The target was the fetuin-A-type cystatin domain of mouse alpha-2-HS-glycoprotein.

Target sequence: KLCPRCPLLTPFNDTNVVHTVNTALAAFNTQNNGTYFKLVEISRAQNVPLPVSTLVEFVIAATDCTAKEVTDPAKCNLLAEKQHGFCKANLMHNLGGEEVSVACKLF

Starting nanobody, numbered sequentially along the chain: QVQLQESGGGLVQPGGSLRLSCAASGFTFIFYAMSWVRQAPEKGLEWVSTISLYGIYTYYKDSVKGRFTVSRDNAKNTLYLQMNSLKPEDAAQYYCARYNVNRVRFDVTAIDLRGQGTQVTVSS

Co-folded model of the target and the binder:
């Protein structure tokens, strides 16, 4: 039975979801001087209509690349037994642009 | 050293085409949404186009929509602007610009870096 007031979960391959994760991870890596962290998996995603936004939760892990030098994330390998993180991010859309907030906890 | 270097400007006739390039160095290009902005003589800076980190989204000022195409090649750290059907009102110094990673605006207020520009002249 559907919950009419519950937000529906959004597929992880949704364009807004992919854009939100990419934008949030870039923002985190810019702040986190040194090691480039790469997406491991998305664990939750929702497009929200009011206010228009995309919410994501995802897991990241340290790689053998540095954030200042990465050009192709596919060439960066995950480090065995290395630091992981869990991130929550929100990308808000409006007529004049967009704004992302991201918070990650590292273990 | 952080740099943006524009090229590809020149003189064209109305209806002509130009392709602008912008080489980025000294920062991690794939972390940033990028923009083209322009300035005509004795006028303020005007937003033209924006492209997201991997090109999933592109945005255009209404007056250039359908005529201009923004693109990027992240392997080459390069931003492009293909300008077709050029009009005299498109004549300006064109600048490649970088946004702050947290905030993208379809105006000039969120730009944290721009180059020296390349001149586009449209003669009638």
């Amino acid at each position: 039975k559907l919950c009419p007031r519950c937000p529906l979960l959004t597929p992880f391959n949704d364009t807004n979801v992919v854009h939100t994760v990419n934008t949030a991870l870039a923002a985190f890596n810019t702040q986190n001087n040194g090691t480039y962290f790469k997406l491991v998996e998305i664990s939750r995603a929702q497009n929200v209509p009011l206010p228009v936004s995309t919410l994501v939760e995802f897991v990241i892990a340290a790689t053998d690349c540095t954030a200042k030098e990465v050009t192709d994330p596919a060439k960066c390998n995950l480090l065995a037994e290395k630091q992981h993180g869990f991130c929550k991010a929100n990308l808000m859309h409006n007529l004049g642009g967009e704004e992302v907030s991201v918070a990650c906890k590292l273990f | 050293q952080v740099q943006l270097q524009e090229s590809g400007g020149g003189l064209v006739q109305p209806g002509g085409s130009l392709r602008l390039s912008c080489a980025a160095s000294g920062f991690t290009f794939i972390f940033y949404a990028m923009s083209w902005v322009r300035q005509a003589p004795e006028k303020g800076l005007e937003w033209v186009s924006t492209i997201s980190l991997y090109g999933i989204y592109t945005y255009y000022k209404d007056s250039v929509k359908g005529r201009f195409t923004v693109s990027r090649d992240n392997a080459k750290n390069t931003l492009y602007l293909q300008m077709n059907s050029l009009k005299p009102e498109d004549a300006a110094q064109y600048y490649c610009a970088r946004y702050n990673v947290n905030r993208v605006r379809f105006d000039v207020t969120a730009i944290d870096l721009r180059g020296q520009g390349t001149q586009v002249t449209v003669s009638s």

All structures and binding outcomes here were computational predictions, and none was measured experimentally.

## Candidate 1

The first candidate combined Thr28Pro in CDR1, Ile56Asp in CDR2 and Val101Ile in CDR3. Thr28 had hydrogen-bonded to the backbone of target Ala67 and Lys68 and rested on Val70. Ile56 had grazed a target helix around His19, and Val101 had lain against target Ala27 and Thr30.

The result was a large predicted loss, so the starting design remained the running best. Ile101 added target Ala26, but Pro28 lost the hydrogen bonds and Asp56 only brushed His19. Removing the hydroxyl or placing a charge beside the helix may have been costly.

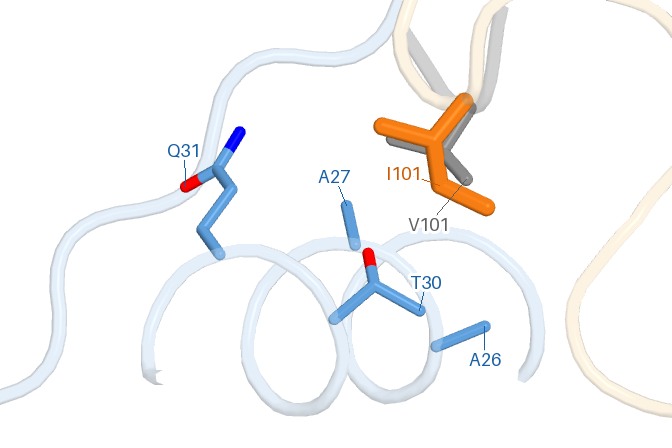
Val101Ile near target Ala26, Ala27, Thr30 and Gln31, with the old side chain gray, the new one orange and target residues blue. These views use one predicted model apiece and draw its polar contacts as dashes; the text counts only contacts that most of the models share.

## Candidate 2

Next came Ile30Lys, Phe31Tyr, Tyr57Ser and Arg103His. Ile30 had touched target Val70, Thr71 and Pro73, while Phe31 had bridged the target's helix (Ala26, Asn29) and loops (Tyr36, Ala67, Val70). Tyr57 had met target Thr15 and His19 and hydrogen-bonded to Asn16, and Arg103 had skimmed target Glu98 and Glu99.

Predicted binding was greatly reduced, and nothing was kept. The nanobody could not be placed reliably, leaving no contacts to explain the loss.

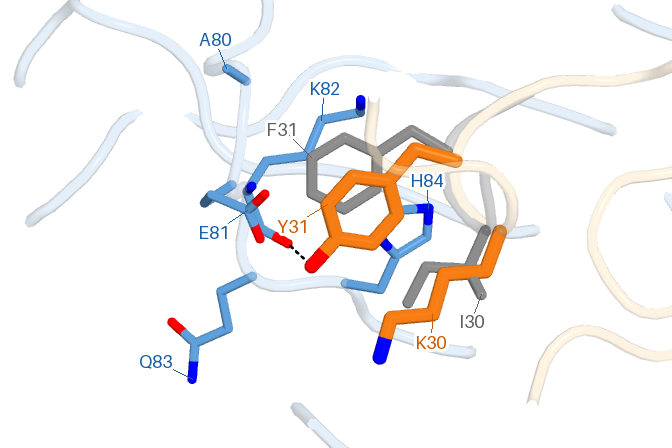
Phe31Tyr and Ile30Lys on superposed binders, with target Ala80 through His84.

## Candidate 3

Thr28Glu, Ser52Thr, Tyr57Ser and Val101Thr came together. Thr28 had held the target loop at Ala67 and Lys68, Ser52 had just reached target His19, and Tyr57 and Val101 had sat at opposite ends of the helix.

This set was dropped after a large predicted loss. Its pose was uncertain, though stripping nonpolar surface from both helix contacts was a plausible cause.

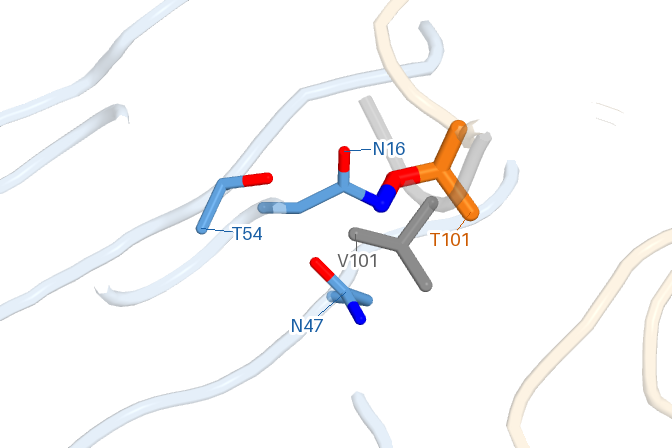
Val101Thr on superposed binders, with target Asn16, Asn47 and Thr54.

## Candidate 4

This candidate carried Phe31Asp, Tyr57Phe, Val101Pro and Asn102Tyr. The first three positions had lined the target helix, while Asn102 had paired its backbone with that of target Val100.

Predicted binding fell sharply, and the starting design stayed. No trustworthy pose emerged. Aspartate may have suited the largely nonpolar site at binder position 31 poorly, or proline may have distorted CDR3.

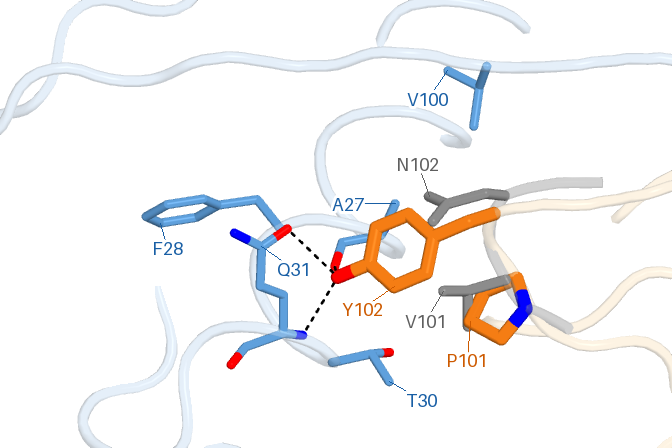
Asn102Tyr and Val101Pro near target Ala27, Phe28, Thr30, Gln31 and Val100.

## Candidate 5

Asn102Lys alone changed the CDR3 residue whose backbone hydrogen-bonded to target Val100.

A slight predicted gain made this the running best. Lys102 kept that bond and also leaned against target Ala27 and Val100, while binder Arg103 gained contact with target Glu99. Lysine's longer side chain probably filled a little more space between helix and strand.

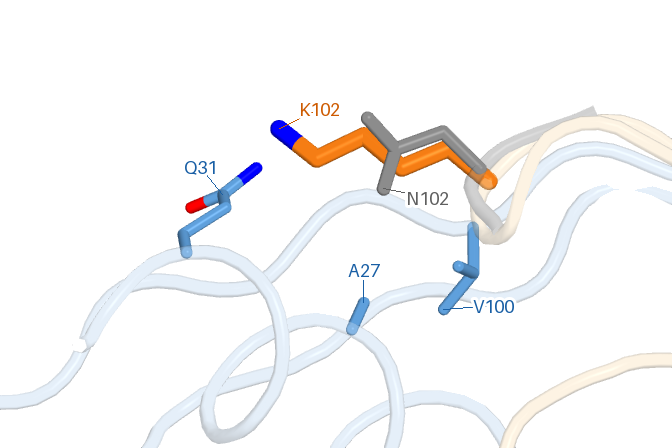
Asn102Lys near target Ala27, Gln31 and Val100.

## Candidate 6

The substitutions were Thr28Met, Ile30Trp and Tyr54Ser. Thr28 and Ile30 had engaged the target loop around Val70, and Tyr54 in CDR2 had covered target Asn22.

Predicted binding was reduced, leaving candidate 5 in place. Trp30 retained isoleucine's partners, but Met28 lost the hydrogen bonds and Ser54 made no lasting contact. Binder Phe31 also came away from target Thr30, Ala67 and Val70. New helix contacts from binder Leu53 and Ile56 apparently did not compensate.

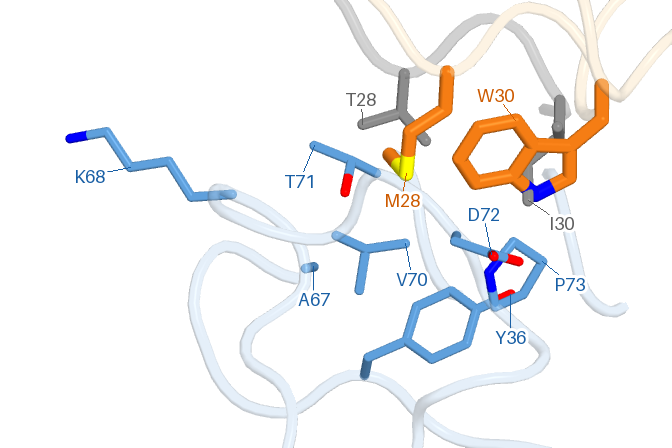
Ile30Trp and Thr28Met near target Tyr36, Ala67, Lys68 and Val70 through Pro73.

## Candidate 7

Thr28Leu and Ile30Asn altered the same loop-binding pair, alongside Lys102His and Arg105Leu in CDR3. Lys102 had contacted target Ala27 and Val100, and Arg105 had lain over target Gly96 and hydrogen-bonded to Asn94.

The predicted loss was large, and candidate 5 remained the running best. Without a dependable pose, the cause could not be traced to either CDR.

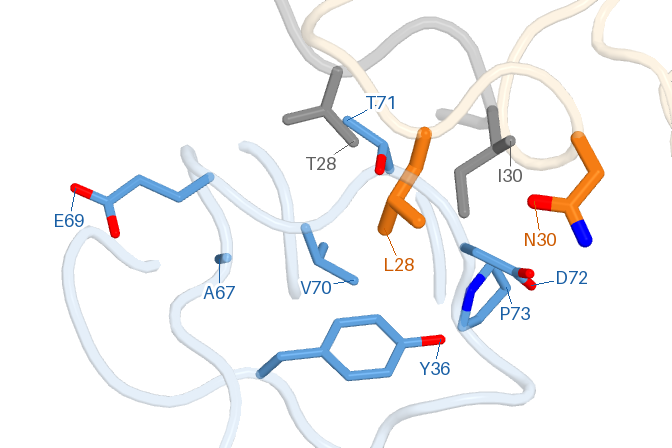
Thr28Leu and Ile30Asn near target Tyr36, Ala67 and Glu69 through Pro73.

## Candidate 8

Ile30Phe, Phe31Gln, Tyr57Phe and Ala110Ser were tried together. Ile30 had touched target Val70, Thr71 and Pro73, and Phe31 had spanned helix and loops. Tyr57 had contacted target Thr15 and His19 and hydrogen-bonded to Asn16, while Ala110 in CDR3 had no consistent partner.

Predicted binding improved, and all four substitutions entered the running best. Phe30 kept isoleucine's contacts and reached target Tyr36, previously a partner of Phe31. Gln31 touched only target Ala26 and Thr30, with binder Tyr32 joining it at Thr30. Phe57 kept the ring contacts without the hydrogen bonds. Binder Thr28 also lost its hydrogen bonds, so these were evidently dispensable here. An aromatic ring may have fitted the nonpolar loop patch better from position 30, although no substitution was isolated.

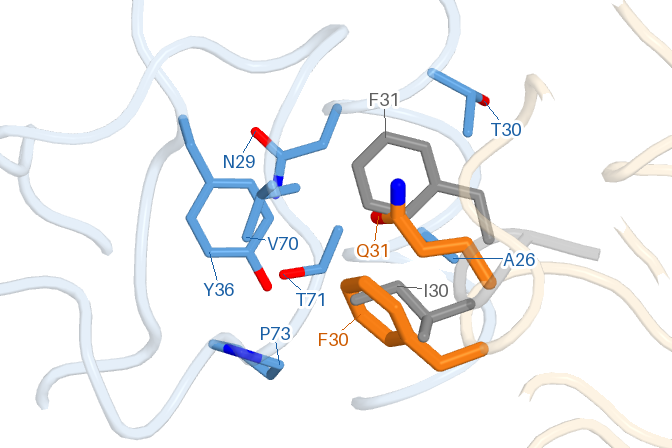
Phe31Gln and Ile30Phe near target Ala26, Asn29, Thr30, Tyr36, Val70, Thr71 and Pro73.

## Candidate 9

This candidate combined Gln31Asn, Ala33Tyr, Ile56Asp and Lys102Gln. Gln31 had met target Ala26 and Thr30, and Ala33 in CDR1 had no regular contact. Ile56 had brushed target Thr15 and Val18, and Lys102 had rested against target Ala27 and Val100.

A predicted loss left candidate 8 as the running best. Yet Asn31 kept its contacts, Tyr33 hydrogen-bonded to target His19, Thr23 and Glu98, and binder Thr28 regained hydrogen bonds. Gln102 retained only the backbone bond. That lost packing, or the cost of drawing water away from Asp56, may have outweighed the additions.

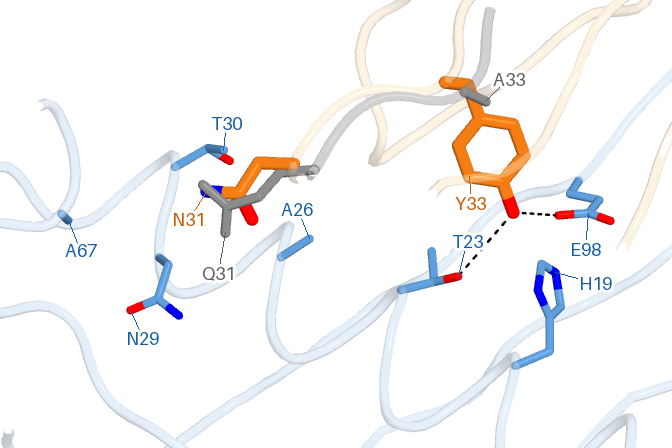
Gln31Asn and Ala33Tyr near target His19, Thr23, Ala26, Thr30 and Glu98.

## Candidate 10

Thr109Ser removed a methyl group from a CDR3 residue with no persistent target contact.

Predicted binding was essentially unchanged, and the substitution was not adopted. Ser109 stayed off the interface too, which probably explained the indifference, despite contacts gained by binder Arg103 and Arg105.

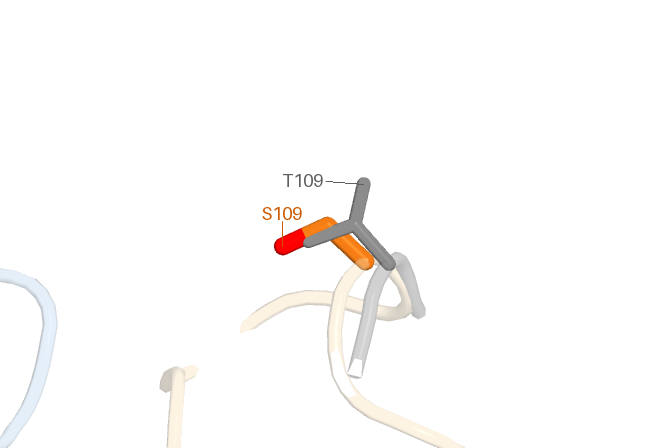
Thr109Ser, with no target residue near enough to draw.

## Candidate 11

Lys102Tyr was combined with Val108Thr and Thr109Ser. Of these CDR3 residues, only Lys102 had engaged the target, at Ala27 and Val100.

Predicted binding improved slightly, and all three were carried into the running best. Tyr102 preserved the backbone bond and laid its ring against target Ala27 and Gln31, while Thr108 and Ser109 found no stable partners. Covering the end of the helix may have helped, but an indirect effect of the other two remained possible.

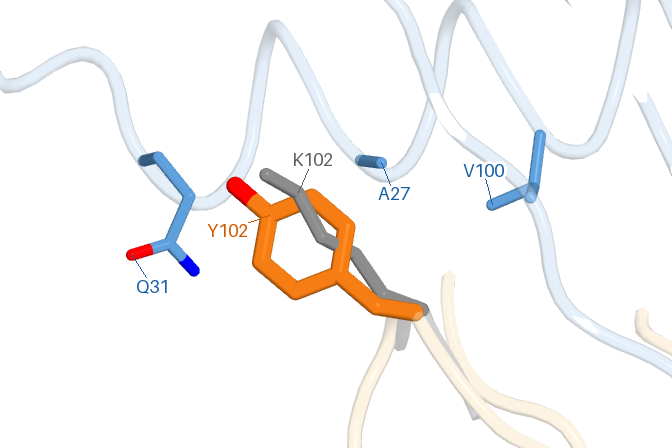
Lys102Tyr near target Ala27, Gln31 and Val100.

## Candidate 12

The substitutions were Gln31Ser, Val101Leu, Val104Asn and Arg105Ser. Gln31 and Val101 had met the target helix around Thr30, Val104 had paired with the backbone of target Glu98, and Arg105 had covered target Gly96.

A large predicted loss ruled them out. The pose was too uncertain to interpret, though replacing two strand-favoring valines might have unsettled CDR3.

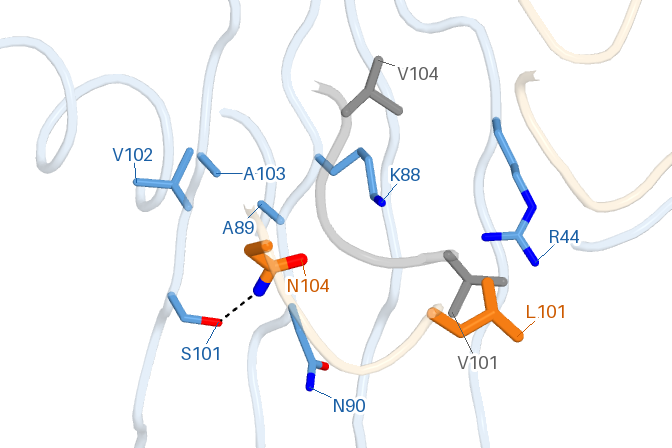
Val104Asn and Val101Leu on superposed binders, with target Arg44, Lys88 through Asn90 and Ser101 through Ala103.

## Candidate 13

Arg105Tyr replaced the CDR3 side chain lying over target Gly96.

With predicted binding about unchanged, arginine stayed. Tyr105 hydrogen-bonded to target Glu99 instead, and the contacts gained elsewhere included binder Phe106 with target Leu95. The exchange appeared roughly even.

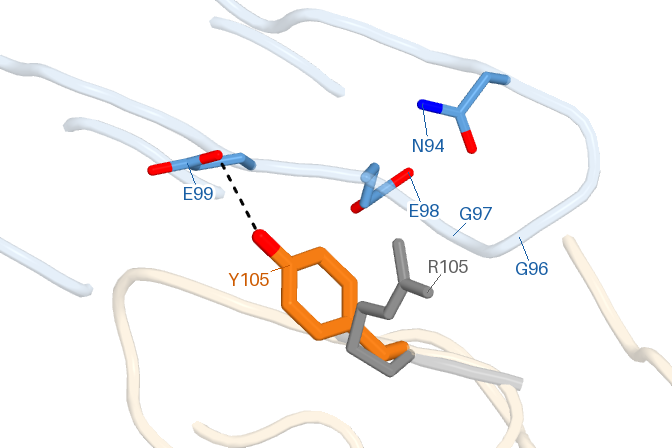
Arg105Tyr near target Asn94 and Gly96 through Glu99.

## Candidate 14

Tyr102Gln replaced the ring beside target Ala27 and Gln31.

There was no clear predicted gain or loss, and tyrosine was retained. Gln102 kept the backbone bond and nestled against target Val100, while binder Leu53 reached target Asn22 and Thr23. An aromatic ring thus seemed unnecessary at this position.

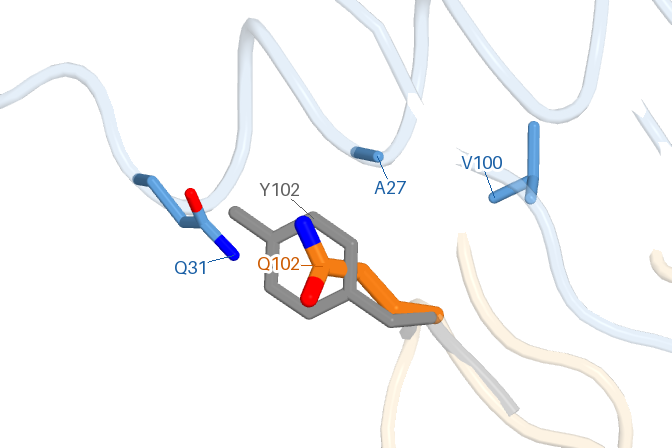
Tyr102Gln near target Ala27, Gln31 and Val100.

## The resulting design

Candidate 11 was the overall best, with a confidently modelled interface and a large predicted gain over the start. It carried Ile30Phe, Phe31Gln, Tyr57Phe, Asn102Tyr, Val108Thr, Thr109Ser and Ala110Ser.

Final sequence: QVQLQESGGGLVQPGGSLRLSCAASGFTFFQYAMSWVRQAPEKGLEWVSTISLYGIFTYYKDSVKGRFTVSRDNAKNTLYLQMNSLKPEDAAQYYCARYNVYRVRFDTSSIDLRGQGTQVTVSS

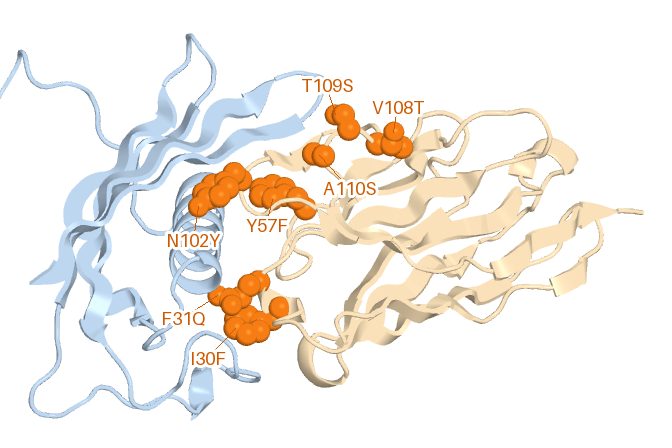
The final complex, with the target pale blue, the binder pale orange and side chains that differ from the start as orange spheres.

## What the predictions favored

The predictions favored a binder that covered the target's helix and neighboring loop while pairing CDR3 with its strand. In CDR1, that meant Thr28 against target Val70, an aromatic Phe30 among target Tyr36, Val70 and Pro73, and a neutral, polar Gln31 on the helix. Binder Tyr32, Tyr54 and Phe57 supplied rings along that helix, and a compact Val101 fitted against target Ala27 and Thr30.

Binder positions 102, 104 and 106 made backbone hydrogen bonds to target Val100, Glu98 and Gly96, respectively. Side chains had some freedom here: lysine, tyrosine or glutamine could serve at 102, and arginine or tyrosine at 105.

The predictions argued against replacing binder Thr28 or Val101, placing aspartate at 56, or shrinking the rings at 54 or 57 to serine, although each was tried only alongside other substitutions. Extra hydrogen bonds were by themselves a poor guide to predicted binding.